# Nanobody design against a putative Psychrobacter acetyltransferase

The target was a putative acetyltransferase from Psychrobacter: MIEAAKEADAHQIAKVIQASIKSCVTDHQNDPVAINQWLANKTESNIKHWIKHNSAWVFKQDSEVQGVILVSAEGEILLNYVTPDSQGQGIGRALLDRVKQQYQSRGITTLVSESTLTAKRFYLANDFQCVEEVYEPVEQDHKHSERLIAYKMKAIL

The starting nanobody, numbered sequentially along its chain: EVQLVESGGGLVQPGGSLRLSCVGSGRKRSYLYEGWYRQAPGQEPEFLARISSSGTPVYADSVKGRFTISRDLAKSTVYLQMDYLKPEDTAVYYCNAIWGAYMRDAWGQGTQVTVSS

The predicted pose of the binder on its target:
């Protein structure tokens, strides 16, 4: 069942995010420094704040949160996670479809997301297009080299 | 690493104005949001305003009409114009940026704003 996220859901949402991030090997290569940096601000307190100041939905099964999507008022997807044990069951698509429906009714014409490497296939499968690749500098050999870290994804509603 | 530095705080009389600045350095192109919060002693941080990557501002009801967020992308600077200040606006003001696919954030050290006669 999909419902609007409440601040009371923040503890379970944090657990879903933590488990999902740990499974994103393509993005962090199981490097504990990278994992910890990604997780550092995914605290219950921050999640409560983000729920209060954005729009968020959760997928619940047997009163347990299995997935979360957090979207800004302008249609930027900020968080989009499904617990690993429940991936591949259409939960992410169901959450995204609820967002599309809600934002169309608000008159928003575009959803955008800066997608992790892991999530790109999900967005492509759900009518998003990659409109830009995002790189970060690599501090190696003092060269101006770059590493791909994300994709800017866009869907017209 | 993104680093944020606030400036522009100080003492001002009720009804006065201040303009806060937040200068950012580091990885700048990927910011999702830049914003302002304040915290009075013993209280939770209060959201005031944010500006999205598209330039769209959002304000807390408590400051709407009095505070204006803006940015200068060339200077990597976000501003908070505060007008019609009240003693209740006395707090430490923090800027915040959220960036990237991993939704990382950074906070400034804070700047004190005091509104009193």
């Amino acid at each position: 069942m999909i419902e609007a996220a409440k601040e009371a859901d923040a503890h379970q949402i944090a657990k879903v995010i933590q488990a999902s991030i740990k499974s994103c090997v393509t993005d962090h290569q199981n490097d504990p420094v990278a994992i910890n940096q990604w997780l550092a601000n995914k605290t219950e307190s921050n999640i409560k704040h983000w729920i209060k100041h954005n729009s968020a939905w959760v997928f619940k099964q047997d009163s347990e949160v299995q997935g979360v999507i957090l979207v800004s008022a302008e249609g930027e997807i900020l968080l989009n996670y499904v617990t690993p044990d429940s991936q591949g069951q259409g939960i992410g698509r169901a959450l995204l479809d609820r967002v599309k429906q809600q934002y169309q009714s608000r008159g928003i014409t575009t959803l955008v997301s800066e997608s992790t490497l892991t999530a790109k296939r999900f967005y492509l499968a759900n009518d998003f297009q990659c409109v830009e690749e995002v790189y970060e500098p690599v501090e190696q050999d003092h060269k101006h080299s770059e590493r791909l870290i994300a994709y800017k994804m866009k869907a017209i509603l | 690493e993104v680093q944020l530095v606030e400036s522009g705080g100080g003492l001002v009389q009720p009804g006065g104005s201040l303009r806060l600045s937040c200068v950012g350095s580091g990885r700048k192109r990927s910011y999702l949001y830049e914003g302002w919060y304040r915290q009075a002693p013993g209280q939770e941080p209060e959201f005031l305003a944010r500006i999205s990557s598209s330039g769209t501002p959002v304000y807390a009801d408590s400051v709407k009409g009095r505070f204006t967020i803006s940015r200068d992308l060339a200077k990597s600077t976000v501003y908070l114009q505060m007008d019609y200040l009240k003693p209740e606006d006395t707090a430490v003001y923090y800027c915040n940026a959220i960036w990237g696919a991993y939704m990382r954030d950074a906070w400034g050290q804070g700047t004190q704003v005091t509104v009193s006669s």

All structures and outcomes here are computed predictions, untested by experiment.

## Position 102 in CDR3

With threonine in place of Ser52 and leucine in place of Tyr102, the first candidate was predicted to grip more loosely than the starting design, the current lead. Ser52, in CDR2, had hydrogen-bonded to target Glu74. Tyr102 had hydrogen-bonded to target Asp27 and the Ile149 backbone, and rested against Trp38 and Thr116. Leucine lacks a hydroxyl for such bonds, but no reliable complex emerged to test that explanation.

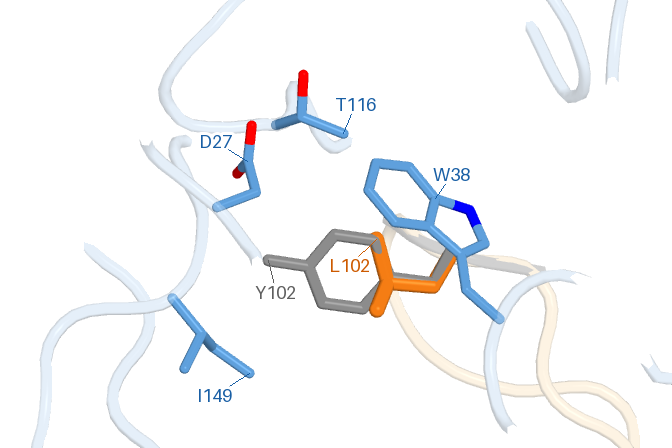
Leucine in place of Tyr102 near Asp27, Trp38, Thr116 and Ile149, with the old side chain gray, the new orange and target residues blue. These views use one predicted model apiece and draw its polar contacts as dashes; the description keeps to bonds found in a majority of the models.

For glycine in place of Ile98 and threonine in place of Tyr102, predicted binding deteriorated sharply, leaving no trustworthy structure. Ile98 had only grazed target Trp50, but glycine may have loosened CDR3, while threonine offered less reach than tyrosine.

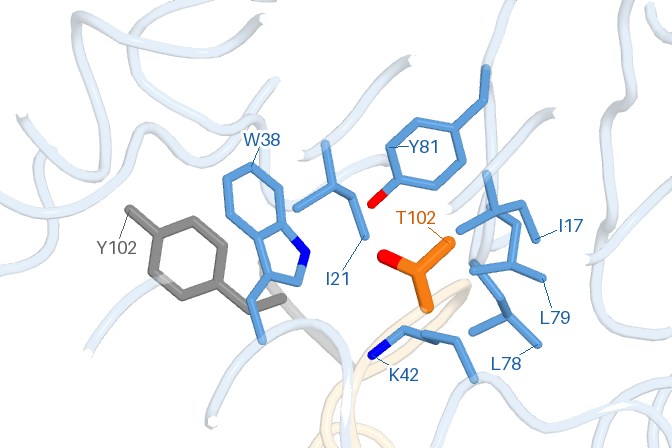
Threonine in place of Tyr102, overlaid on the lead's pose, near target Trp38, Lys42 and Leu79.

The binder bearing isoleucine in place of Arg50 and proline in place of Tyr102 was predicted to underperform the lead badly, and could not be placed reliably. Arg50, in CDR2, had hydrogen-bonded to the target's His53 backbone. Tyr102's backbone had bonded to target Lys42, an arrangement proline might distort.

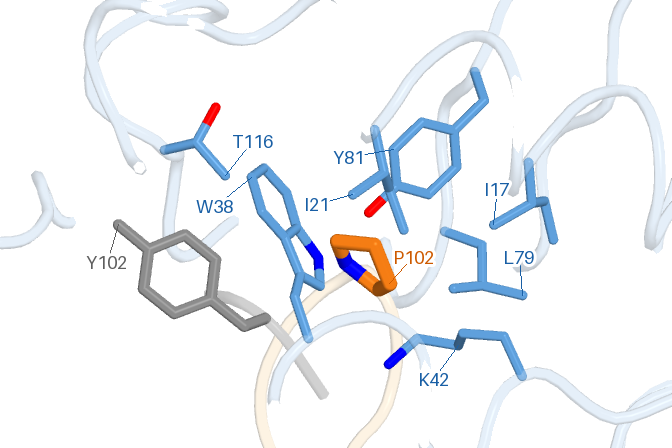
Proline in place of Tyr102, overlaid on the lead's pose, near target Trp38, Lys42 and Thr116.

## The CDR3 flanks and CDR1

Lysine in place of Gly100 and serine in place of Asp105 left predicted affinity about level with the lead. Where glycine had brushed target Glu114, lysine lay against it and formed a salt bridge with Glu76. Serine kept aspartate's hydrogen bond to target Asn41. Binder Tyr33 lost its packing against target Leu78, perhaps offsetting the gain.

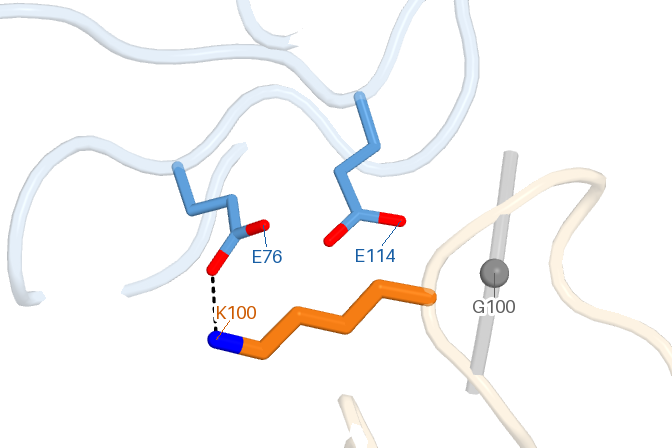
Lysine in place of Gly100 beside target Glu76 and Glu114.

With leucine in place of Ser30 and lysine in place of Tyr33, both in CDR1, the complex was likely looser. Position 30 stayed peripheral, while Lys33 merely skimmed target Leu78, where tyrosine had packed. A charged side chain probably suited that greasy surface poorly.

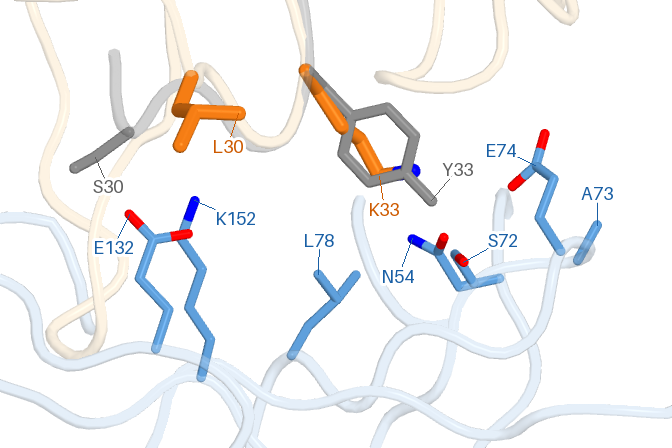
Lysine in place of Tyr33 and leucine in place of Ser30, near target Glu74, Leu78 and Lys152.

Given serine in place of both Arg50 and Ala101, the binder was expected to grip about as tightly as the lead. Ser50 made no lasting contact, and Ser101 stayed against target Glu114 but lost alanine's backbone bond to it and its contact with Thr116. Binder Arg27's salt bridge to target Glu136 also disappeared, so these interactions seemed dispensable.

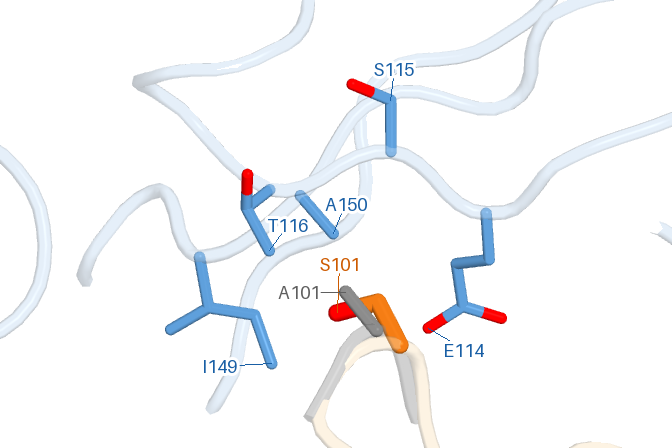
Serine in place of Ala101 near target Glu114, Ser115 and Thr116.

For proline in place of Ile98 and alanine in place of Gly100, predicted binding fell steeply, with no dependable complex. Both original residues had made only glancing contacts, so a disturbed CDR3 shape was a plausible cause.

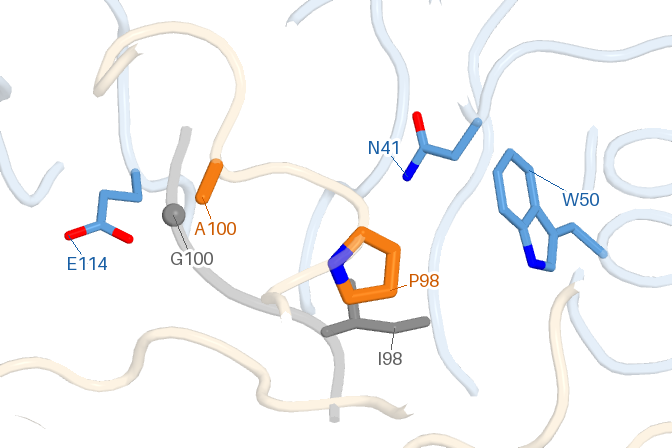
Alanine in place of Gly100 and proline in place of Ile98, near target Asn41, Trp50 and Glu114.

A candidate carrying arginine in place of Ser30 and isoleucine in place of Tyr33 performed like the lead in the predictions. Arg30 found no steady partner, while isoleucine preserved the packing against target Leu78. Set beside the lysine result, this suggested that position 33 needed a hydrophobic surface more than a ring.

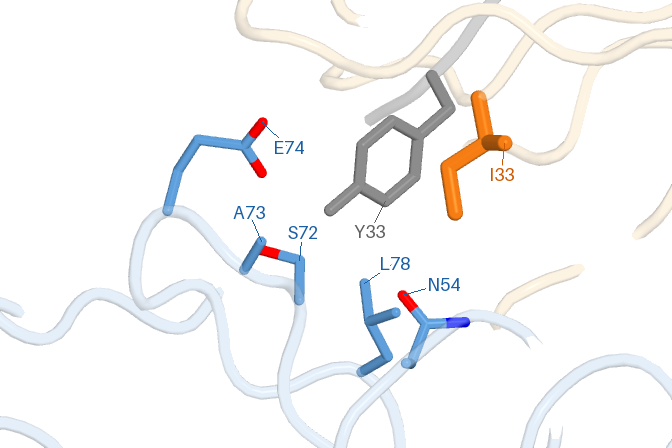
Isoleucine in place of Tyr33 near target Asn54 and Leu78.

## The CDR3 tip and surrounding positions

Histidine in place of Tyr102 and leucine in place of Met103 brought a large predicted loss in affinity. Met103 had nestled against target Trp50, Leu78 and Leu79, its backbone bonding to Asn41 and Lys42. Branched leucine might have fitted that pocket less well, but without a credible structure neither edit could be singled out.

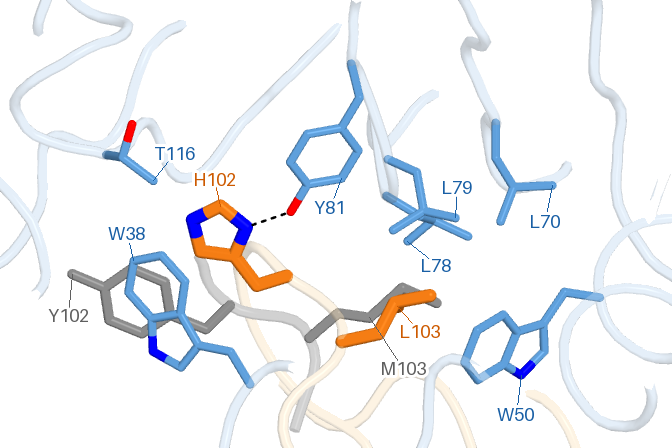
Histidine in place of Tyr102 and leucine in place of Met103, near target Trp38, Trp50 and Leu79.

With phenylalanine in place of Arg50 and leucine in place of Arg104, the complex was likely far looser, and its geometry was uncertain. Arg104 had only brushed target Gln37 and Asn41, and Arg50 had already given way to serine harmlessly. Lost contacts therefore explained little; the hydrophobic replacements may have suited their polar surroundings poorly.

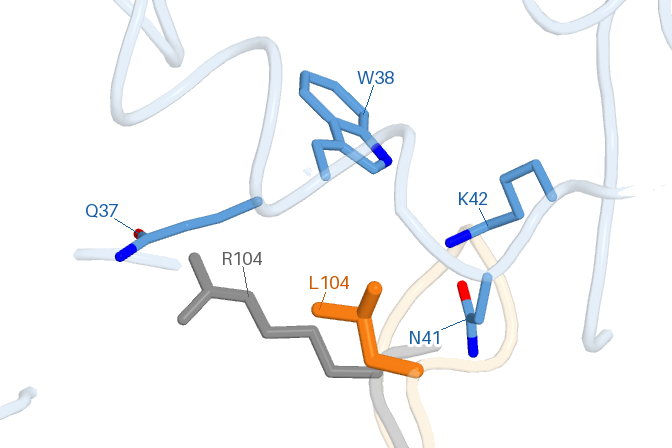
Leucine in place of Arg104, overlaid on the lead's pose, near target Gln37, Trp38 and Asn41.

Once methionine stood in place of Ser53 and serine in place of Tyr102, the predicted grip was much looser, with no convincing binding mode. Ser53 had sat at the edge of target Glu76, an unpromising partner for methionine. Ser102 was probably too short to cover target Trp38.

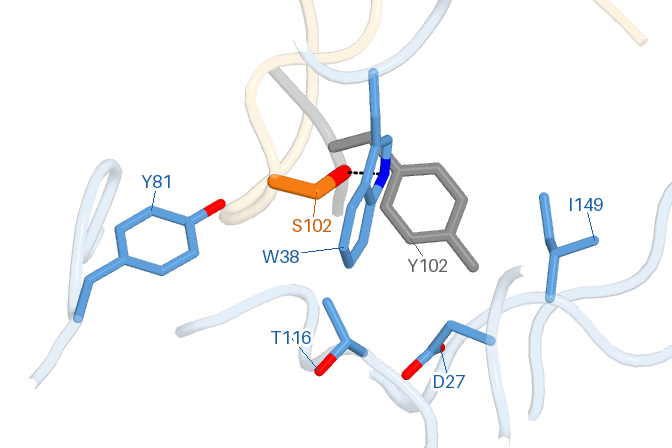
Serine in place of Tyr102 near target Asp27, Trp38 and Thr116.

For isoleucine in place of Arg50 and valine in place of Asp105, modelled binding deteriorated severely, and no clear complex formed. Unlike aspartate or serine, valine's side chain could not hydrogen-bond to target Asn41, though Ile50 may also have contributed.

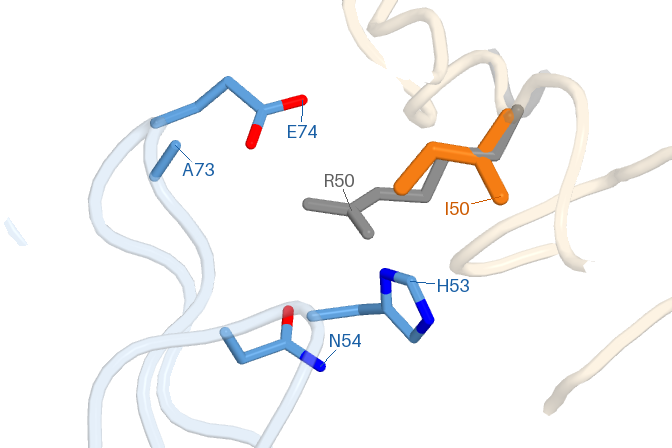
Isoleucine in place of Arg50, overlaid on the lead's pose, near target His53, Asn54 and Glu74.

The binder bearing tyrosine in place of Gly100 and serine in place of Asp105 was predicted to fall far short of the lead, with no settled placement. Ser105 had been tolerated alongside Lys100, which pointed to the tyrosine. Its bulky ring presumably fitted worse between target Glu76 and Glu114 than a flexible, positive chain.

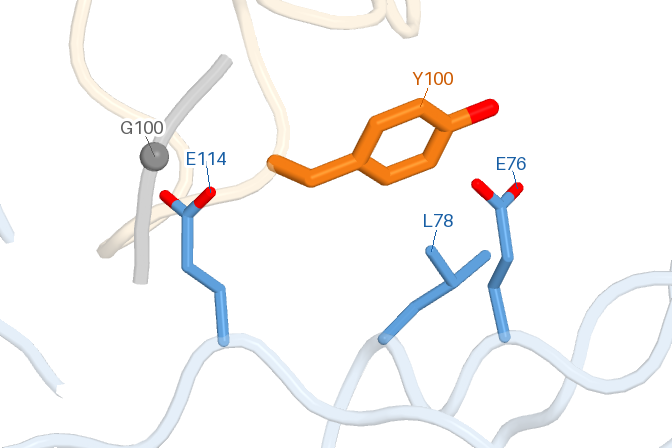
Tyrosine in place of Gly100 near target Glu76, Leu78 and Glu114.

Lysine in place of Tyr102 and phenylalanine in place of Met103 produced a predicted gain in affinity, making this candidate the current lead. Lys102 gave up tyrosine's bonds to target Asp27 and Ile149, but lay along Trp38 and made backbone hydrogen bonds to Trp38 and Lys42. Phe103 retained methionine's contacts, perhaps filling the hydrophobic pocket more fully. Tyrosine was thus replaceable, although neither edit was tried alone.

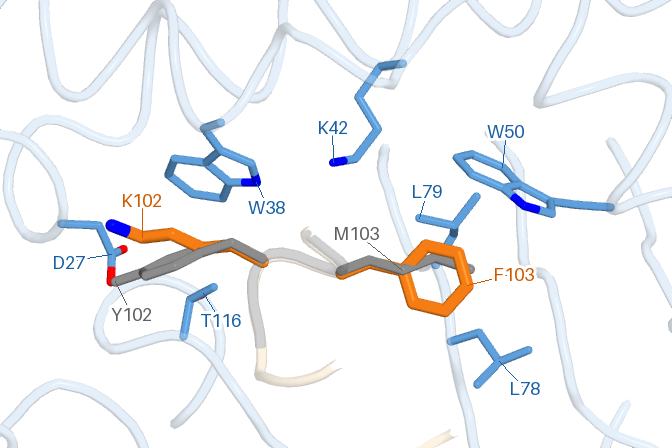
Phenylalanine in place of Met103 and lysine in place of Tyr102, near target Trp38, Trp50, Leu78 and Leu79.

With threonine in place of Ala101 and glutamate in place of Phe103, the complex was likely much looser than the new lead's, and could not be modelled reliably. Burying a charge against target Trp50, Leu78 and Leu79 would be costly. Threonine might also have crowded the target's Glu114 to Thr116 stretch, where alanine had rested.

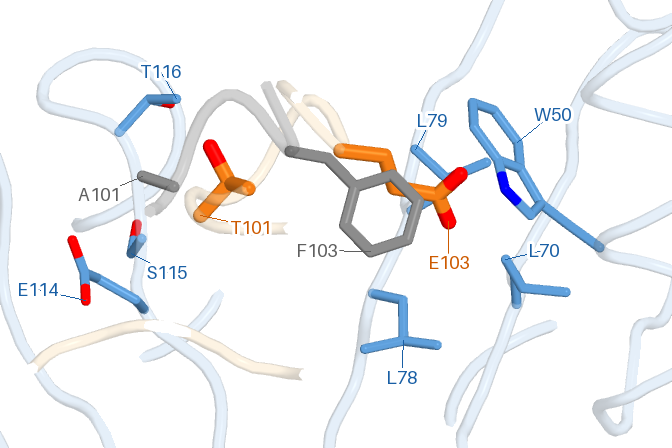
Glutamate in place of Phe103 and threonine in place of Ala101, overlaid on the lead's pose, near target Trp50, Leu79 and Glu114.

## CDR1, CDR2 and the base of CDR3

Given methionine in place of Ser52, glycine in place of Thr56 and proline in place of Gly100, the binder was expected to grip far more loosely. Met52 and Pro100 turned light contacts with target Glu74 and Glu114, respectively, into closer packing, while Gly56 lost touch. However, the binder shifted, and its Phe47 and Arg50 let go of target His53. The added packing apparently came at the expense of overall fit.

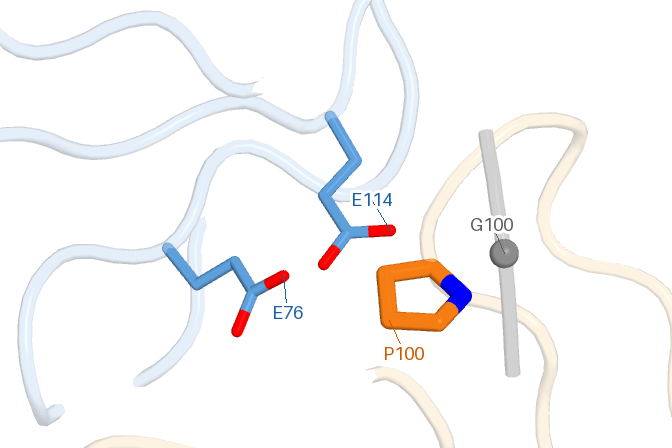
Proline in place of Gly100 near target Glu76 and Glu114.

For histidine in place of Leu32 and leucine in place of Ile98, binding probably improved, and the candidate became the lead. Leu32 had simply leaned on target Glu76; histidine hydrogen-bonded to it and also reached Leu78, plausibly a better match for this mixed surface. Leu98 remained marginal. Elsewhere, binder Arg104 settled against target Trp38, while Ala101 lost its backbone bond to target Glu114.

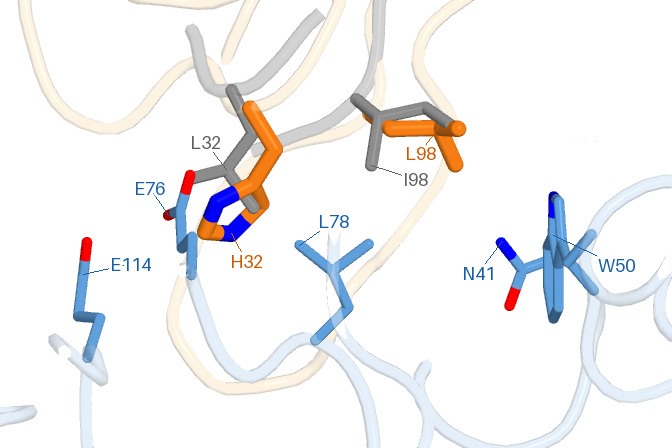
Histidine in place of Leu32 and leucine in place of Ile98, near target Trp50, Glu76 and Leu78.

The binder bearing serine in place of Arg29, glycine in place of Ser54 and asparagine in place of Val58 was predicted to outperform the lead, and replaced it. Arg29's salt bridge to target Glu132 and Ser54's hydrogen bond to target Glu74 vanished, and the new residues made only faint contacts. However, the backbones of binder Lys28 and Ser30 now bonded to target Lys152 and Glu114, respectively. The edits may together have let CDR1 sit closer.

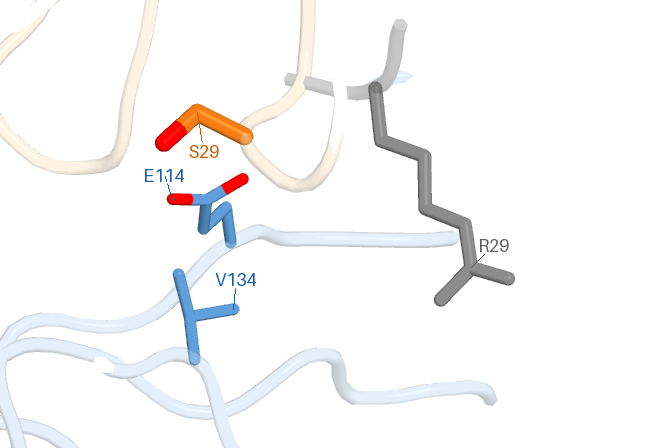
Serine in place of Arg29, with the previous binder overlaid on the new pose, near target Glu114 and Val134.

## The whole interface

That candidate was the best overall, with a confidently modelled interface and far better predicted binding than the start. It carried Ser29, His32, Gly54, Asn58, Leu98, Lys102 and Phe103.

Final sequence: EVQLVESGGGLVQPGGSLRLSCVGSGRKSSYHYEGWYRQAPGQEPEFLARISSGGTPNYADSVKGRFTISRDLAKSTVYLQMDYLKPEDTAVYYCNALWGAKFRDAWGQGTQVTVSS

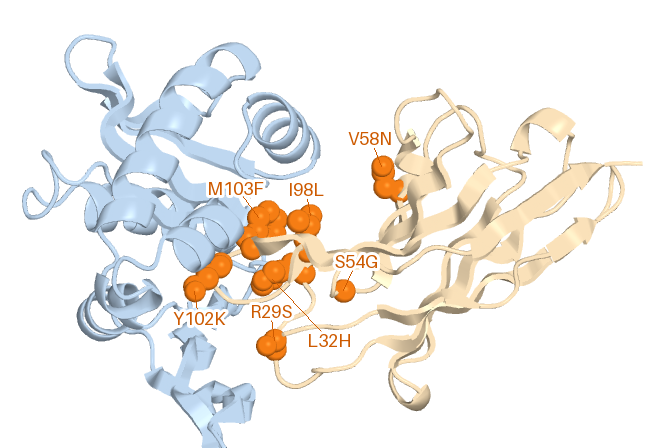
The final complex, with the target pale blue, the binder pale orange and side chains differing from the start as orange spheres.

The predictions favored a CDR3 anchored by a large hydrophobic residue at 103, against target Trp50, Leu78 and Leu79. Beside it, they favored lysine or tyrosine at 102 along target Trp38, with the backbone of both positions hydrogen-bonded to the target. Position 101 suited a small side chain, 100 glycine or lysine, and 105 a hydrogen-bonding partner for target Asn41.

Around that anchor, they favored His32, Ser52 and Ser53 as polar partners for target Glu74 and Glu76, a hydrophobic or aromatic residue at 33, and a CDR1 backbone close to target Glu114 and Lys152.

They disfavored tyrosine at 100 and, on less certain evidence from combined edits, charge at 33 or 103, short side chains at 102, hydrophobic residues at 50, and proline in CDR3.